# Shaping a minibinder against a Calditrichota response regulator

The target was a response regulator from Calditrichota.

Target sequence: MSKVNMAKILIIDDVEVARNTMKRMLERKGHTILEAENGKKGIKIVEQEDLNLVITDIIMPDMEGIETIRKLVKMKPGLPIIAVTASTDSPYLQMALKFGAVCGLFKPFKQAELLNVVEKALNHK

Starting minibinder: MRRRLTPEQRRQVRQLRRILRENPGGSVIEIARGLARAAGVDFDDLDDDIKWDYVRLYADLKALMQ

Computed backbone of the complex, before any changes:
Amino acid sequence: MSKVNMAKILIIDDVEVARNTMKRMLERKGHTILEAENGKKGIKIVEQEDLNLVITDIIMPDMEGIETIRKLVKMKPGLPIIAVTASTDSPYLQMALKFGAVCGLFKPFKQAELLNVVEKALNHK
Amino acid sequence: MRRRLTPEQRRQVRQLRRILRENPGGSVIEIARGLARAAGVDFDDLDDDIKWDYVRLYADLKALMQ
Repeated sequence: MSKVNMAKILIIDDVEVARNTMKRMLERKGHTILEAENGKKGIKIVEQEDLNLVITDIIMPDMEGIETIRKLVKMKPGLPIIAVTASTDSPYLQMALKFGAVCGLFKPFKQAELLNVVEKALNHK
Repeated sequence: MRRRLTPEQRRQVRQLRRILRENPGGSVIEIARGLARAAGVDFDDLDDDIKWDYVRLYADLKALMQ
């Protein structure tokens, strides 16, 4: 019960205001938020911190989100990963799921959609 | 554009210029909505204090463009 309300979540997104918006939405639900501006910094944080969830944009200029997901699954096989994408029919989302993301979140998203996928990811195997 | 802008600020200013070009004569709210969409969130669904973050972002970026 308290684990869901005190989850430690990493947000990987190269857009600062987007990270801040998600952080504020999730902190209101009692989560602790860590941030990374790219996949390389996100991977370092996963190495150093015990996390309950990663939310990553799969389209990023420095390291593609698919590559980040592949590395995170290899490092921490039980760590749930939510893939964020701008395209509902994108092969990138399907590829992210095949490489181990537990679900996707489509941009632009509403607060309820973010909260719902986070709750499902934290309470799913 | 000032040469002291961070890479993140330069990206944000470019994005704002694009939004302004796409919304000629746009109100503060219309531009803030564009910034939120660019950030991947539905502005009209946001709580008011988070909407205010995007209005402040617009004001801050405008100041950097001068």

All structures and binding changes came from a prediction model's assessment of each variant, not from measurement.

## The first helix and the central loop

The first step, E8Y in the binder's first helix, increased predicted affinity. Glu8 had placed its negative charge close to that of the target's Glu16. Tyr8 instead lay against the target's Val15 and Glu16 and formed a hydrogen bond to the Glu16 backbone. The gain probably combined relief from repulsion with the new contacts of a ring that can both pack and hydrogen-bond. This variant became the incumbent, the best design so far and the basis for the next mutation.

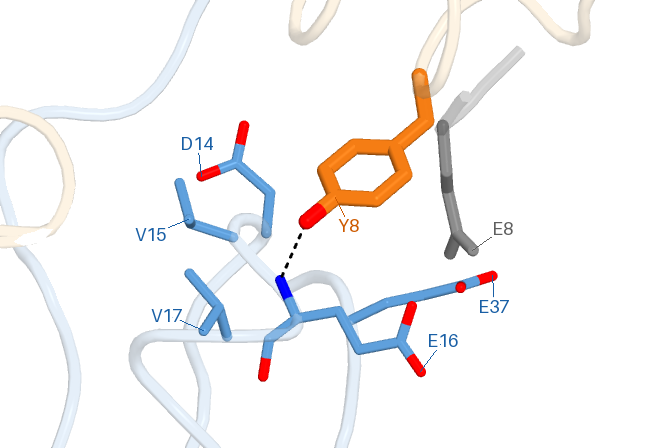
E8Y near the target's Val15 and Glu16, with the old side chain in gray, the new one in orange and target residues in blue. Here and below, any dashes link polar atoms that lie close in one sampled model; the text follows the consensus of the predictions, so the two can differ.

With V41F, in the loop between the binder's second and third helices, the modelled interface improved greatly. Val41 had reached only Thr21 and Phe109 of the target. Phe41 kept both and extended to Ala18, Met22 and Met25, apparently filling a largely hydrophobic pocket that valine had left partly empty.

Nearby, the binder's Asp42 lost its backbone hydrogen bond with target Phe109 and its packing against Lys110, while binder Asp47 replaced Ile50 in resting against target Arg28. The fuller pocket seemed to outweigh the losses, and V41F was carried forward.

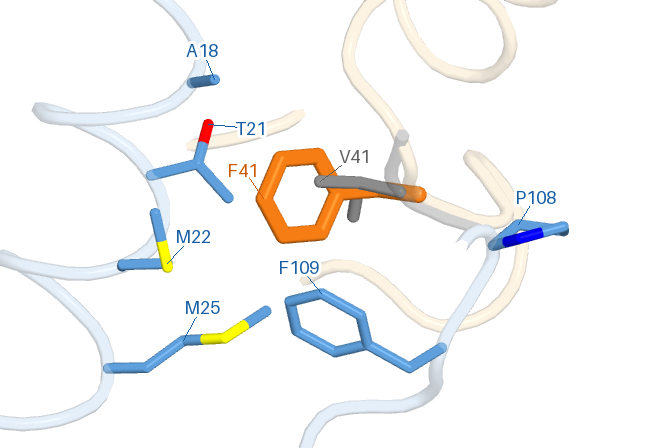
V41F among the target's Ala18, Thr21, Met22, Met25 and Phe109.

I50D, in the binder's third helix, left predicted affinity about the same. Ile50 had leaned on the target's Thr21 and Arg24, whereas Asp50 formed salt bridges with Arg24 and Arg28. However, the binder's neighboring Asp49 lost its own bridges to those arginines. The new acid seemed merely to take over partners that were already engaged, so the incumbent kept Ile50.

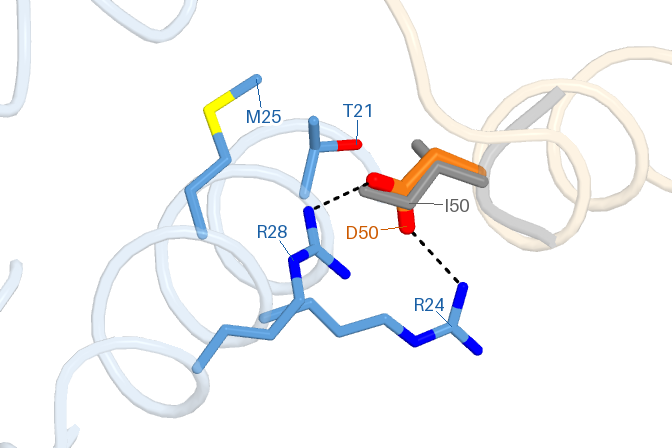
I50D beside the target's Thr21, Arg24 and Arg28.

Back in the loop, D42W made the design more likely to bind, by the model. In the incumbent, Asp42 had formed a salt bridge with the target's Lys110. Trp42 gave this up to lie against target Pro108 and Phe109. The binder's Arg37 also reached Pro108, and its Ile50 regained contact with target Arg28. Proline and phenylalanine offer good surfaces for a broad aromatic ring, and covering them was plausibly worth more than the charge pair. D42W joined E8Y+V41F in the incumbent.

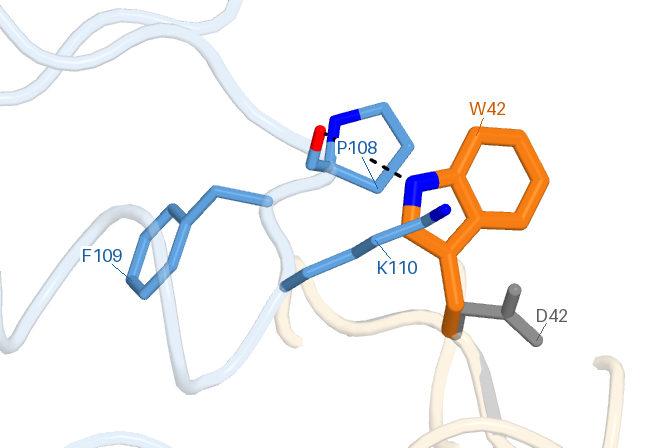
D42W next to the target's Pro108, Phe109 and Lys110.

Further along the loop, L46A sharply decreased predicted affinity. Leu46 had only grazed the target's Thr21 and Met25, and Ala46 made similarly faint contact with Gln111. The effects spread widely: binder Arg11 lost its salt bridge to target Asp14, binder Asp45 its hydrogen bond to Gln111, and binder Ile50 its contact with Thr21. New polar contacts from the binder's Tyr8, Trp42 and Asp45 did not compensate. Leucine may have supported the shape of the loop, and it was retained.

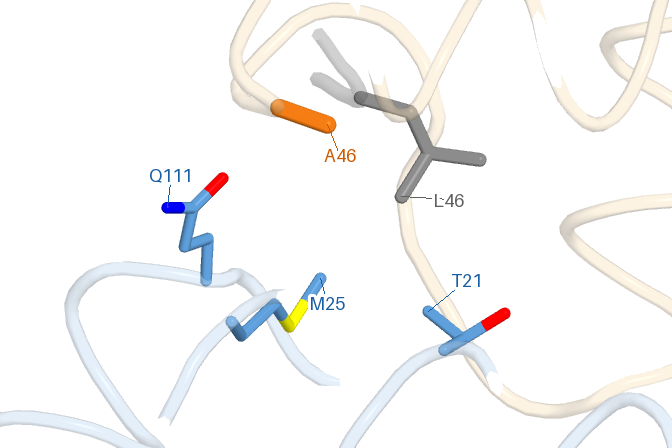
L46A with the target's Thr21, Met25 and Gln111.

After W42Y, the design was about as likely to bind as the incumbent, by the model. Tyr42 covered the target's Pro108 and Phe109, as tryptophan had, and also touched Lys110. The extra contact brought no clear benefit, which suggested that either ring could supply what this surface needed. Trp42 stayed.

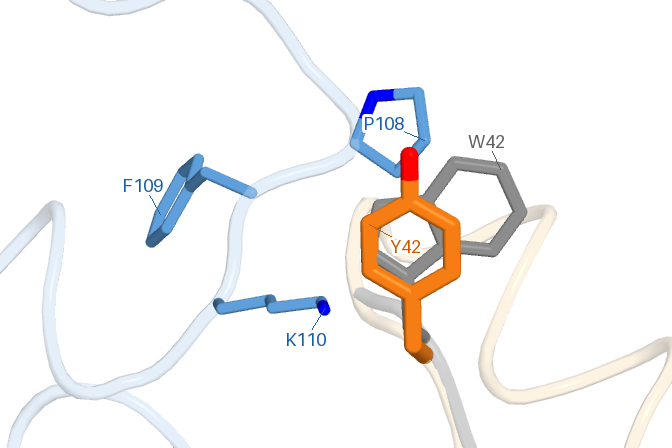
W42Y alongside Pro108, Phe109 and Lys110 of the target.

## The third helix and loop opposite the target's helix

Y54P, in the binder's third helix, caused the modelled interface to deteriorate severely. Tyr54 had rested against the target's Val17 and hydrogen-bonded to Thr21. Pro54 scarcely reached Val17, and the binder's Asp53 lost its hydrogen bond to target Asn20. Proline lacks the backbone amide hydrogen that a helix relies on, so distortion may have added to the loss of the ring, although this step could not separate the two effects. The mutation was dropped.

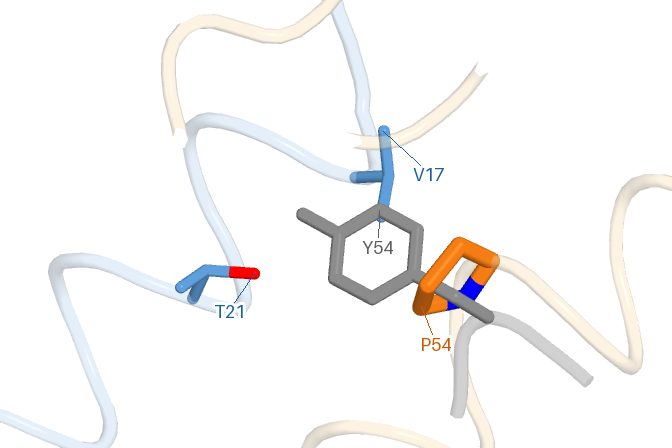
Y54P opposite the target's Val17 and Thr21.

Predicted affinity decreased with the loop mutation L46M. Met46 settled against the target's Met25, which leucine had only brushed, and hydrogen bonds appeared from binder Trp42 to target Phe109 and from binder Asp47 to target Gln111. Yet the binder's Ile50 lost contact with target Thr21 and Arg28. Both alanine and methionine had thus disturbed Ile50, hinting that leucine's particular shape helped to position its neighbors. Closer contact with the target was not enough, and Leu46 remained.

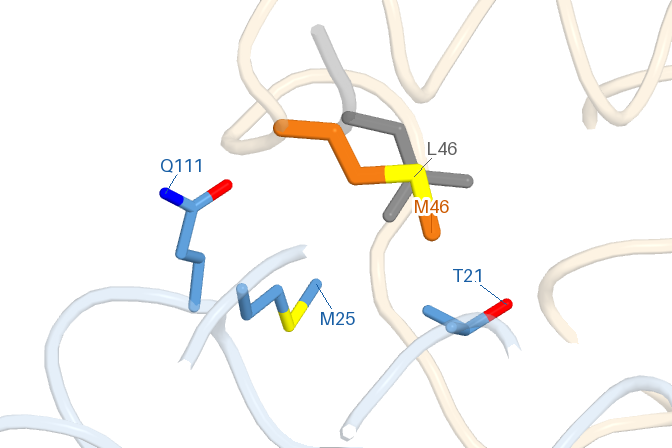
L46M near Thr21, Met25 and Gln111 of the target.

F41L, also in the loop, made the design less likely to bind, by the model. Leu41 held on to the target's Thr21 and Phe109 but fell short of Ala18, Met22 and Met25, much as the original valine had. The binder's Asp47 also stopped packing against target Arg28. Hydrophobic character alone appeared insufficient without the reach of an aromatic ring, so Phe41 was kept.

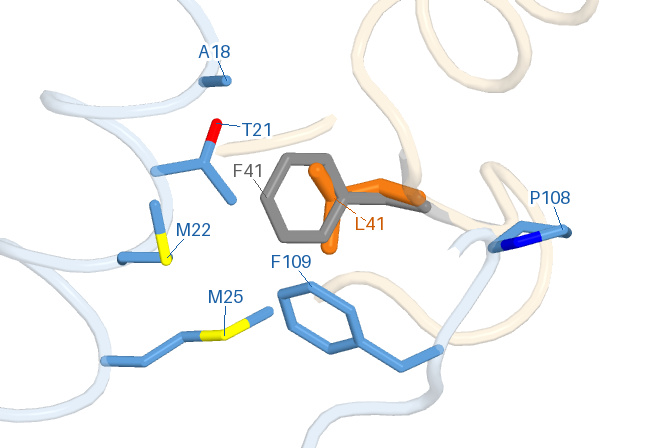
F41L amid the target's Ala18, Thr21, Met22, Met25 and Phe109.

At the same position, F41Y produced no appreciable change in predicted affinity. Tyr41 preserved the ring's contacts with the target's Ala18, Thr21, Met25 and Phe109. It lost Met22 but added a hydrogen bond to the Ala18 backbone. Burying a hydroxyl means stripping away its water, and the new bond may have just repaid that cost. The incumbent was unchanged.

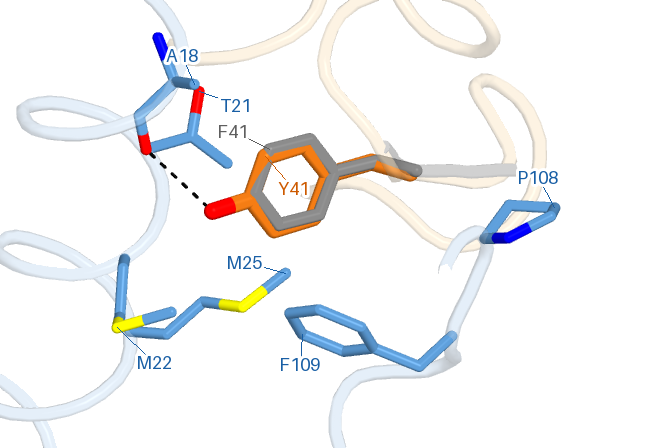
F41Y with the target's Ala18, Thr21, Met22, Met25 and Phe109 around it.

The third-helix mutation Y54S decreased predicted affinity steeply. Where tyrosine had spanned the target's Val17 and Thr21, Ser54 found no consistent partner. The binder's Ala39 gained contact with Val17, but its Asp53 again lost the hydrogen bond to target Asn20. Serine's hydroxyl presumably sat too close to the backbone to stand in for tyrosine's. The mutation was discarded, having shown that a large loss here did not require proline.

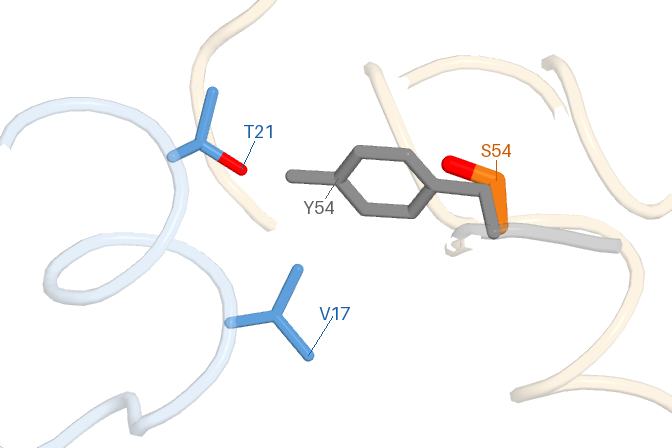
Y54S across from Val17 and Thr21 of the target.

## The acidic residues facing the target's arginines

D47N, in the binder's loop, left the modelled interface about as good as before. Asp47 had both lain against the target's Arg28 and formed a salt bridge with it. Asn47 kept the packing and substituted a hydrogen bond, while the binder's Ile50 slipped away from Arg28. A neutral polar group appeared adequate at this position, but it offered no advantage and was not adopted.

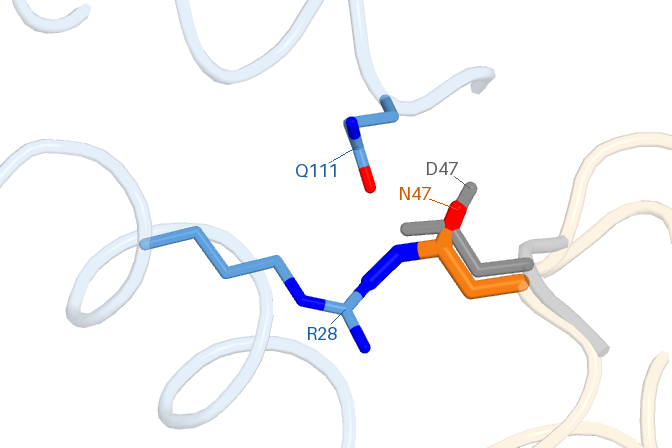
D47N beside the target's Arg28 and Gln111.

With D49P, near the start of the third helix, the design became far less likely to bind, by the model. Asp49 had formed salt bridges with the target's Arg24 and Arg28. The model could not place the proline variant reliably on the target, so there were no new contacts to interpret. Loss of the charge, strain on the backbone or both could have been responsible. The incumbent kept Asp49.

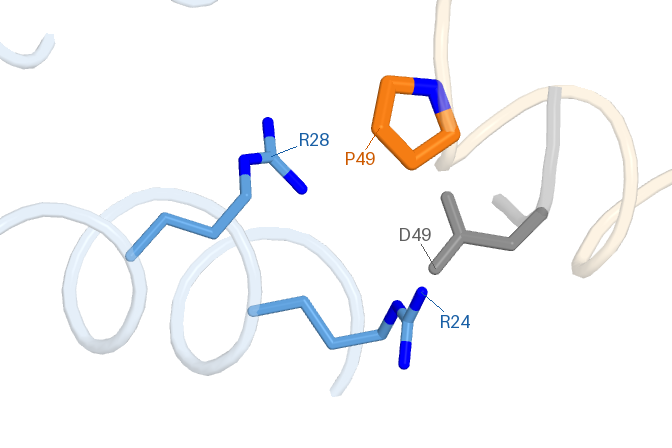
D49P with the target's Arg24 and Arg28.

## Contacts along the target's helix, from Glu16 to Arg28

Y54I, in the third helix, brought a large deterioration of the modelled interface. Ile54 still contacted the target's Val17 but could not reproduce tyrosine's hydrogen bond to Thr21. Elsewhere, the binder's Tyr8, Trp42 and Ile50 lost contact with target Val15, Phe109 and Arg28, respectively, although new packing appeared at target Asp14, Val17 and Glu37. These scattered changes suggested a shift in how the binder sat. Touching Val17 did not seem sufficient, and the mutation was set aside.

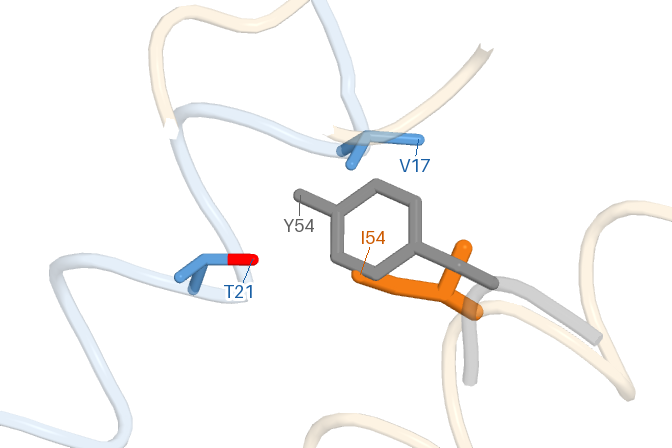
Y54I facing the target's Val17 and Thr21.

Y54N put a polar amide at the same position, and predicted affinity fell greatly. Asn54 maintained neither of tyrosine's interactions with the target's Val17 and Thr21. Along the binder's helix, Ile50 lost target Arg28, Asp53 lost target Asn20, and Leu57 lost Val17, which binder Ala39 now touched. Together with the other replacements, this implied that the site needed tyrosine's combination of length, packing surface and hydrogen bonding. Tyr54 stayed.

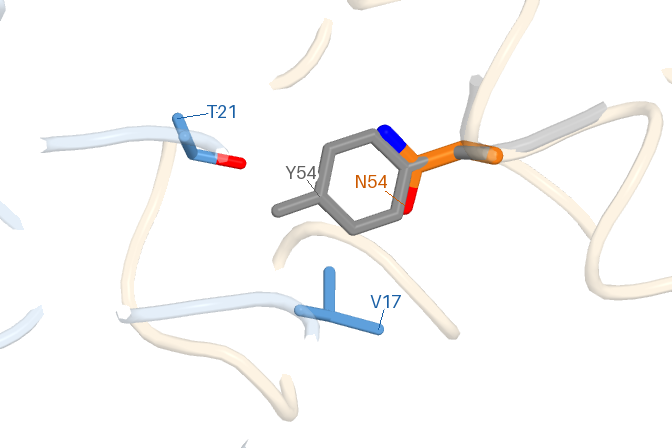
Y54N near Val17 and Thr21 of the target.

In the first helix, Y8H decreased predicted affinity. His8 only skimmed the target's Glu16, without tyrosine's packing against Val15 and Glu16 or its hydrogen bond to the backbone. Histidine also avoids the original repulsion between acids, so the result suggested that Tyr8 contributed through its own contacts, beyond simply removing a charge. The incumbent retained it.

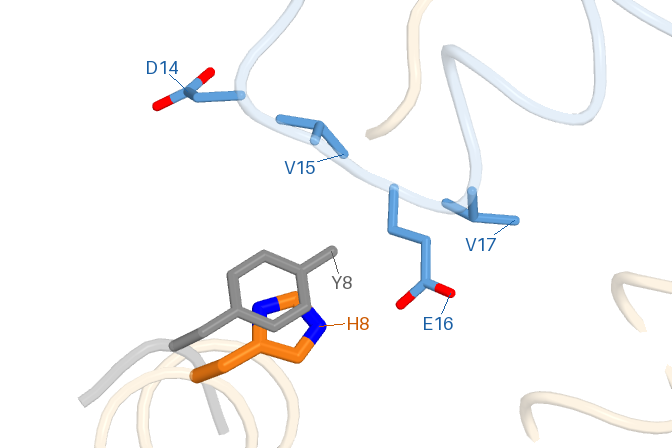
Y8H next to the target's Val15 and Glu16.

Predicted affinity held roughly steady with the loop mutation D47E. The longer Glu47 still lay against the target's Arg28 but did not form aspartate's salt bridge, and the binder's Ile50 lost contact with that arginine. As with asparagine, these losses carried no evident cost, suggesting that neither interaction was essential. Asp47 remained in place.

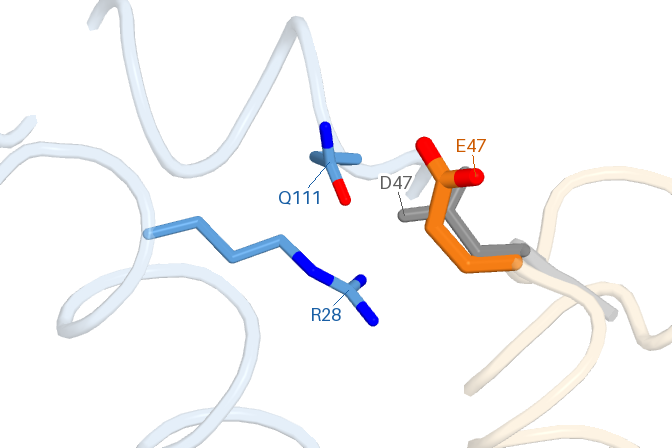
D47E alongside Arg28 and Gln111 of the target.

## The assembled interface

The best design overall was the incumbent carrying E8Y+V41F+D42W. By the model, it was far more likely to bind than the starting design, and its interface was predicted with confidence.

Final minibinder: MRRRLTPYQRRQVRQLRRILRENPGGSVIEIARGLARAAGFWFDDLDDDIKWDYVRLYADLKALMQ

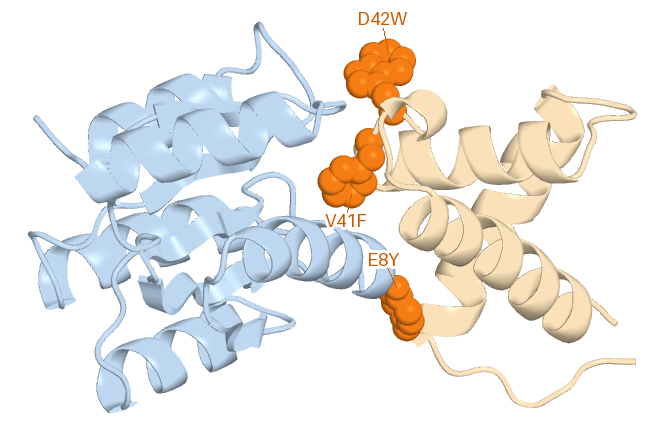
The whole final complex, with the target in pale blue, the binder in pale orange and the side chains changed by E8Y+V41F+D42W as orange spheres.

The predictions favored aromatic side chains at binder positions 8, 41, 42 and 54. The largest gain came at position 41, where phenylalanine, matched later by tyrosine, reached into the pocket between the target's helix and its Phe109. Position 42 did about equally well with tryptophan or tyrosine over target Pro108 and Phe109. Tyrosine was the best residue tried at positions 8 and 54, apparently because it combined packing with a hydrogen bond, at target Val15 and Glu16 in the first case and Val17 and Thr21 in the second.

Around these rings, the predictions favored keeping the binder's Leu46, probably as a support for the loop, and an acid facing target Arg24 and Arg28, although Asp49 was tested only against proline. Binder position 47 accepted aspartate, asparagine or glutamate, and an extra acid at position 50 added nothing evident. The choices to avoid in the binder, by the model, were glutamate or histidine at 8, smaller aliphatic residues at 41, a return to aspartate at 42, alanine or methionine at 46, proline at 49, and proline, serine, isoleucine or asparagine in place of Tyr54.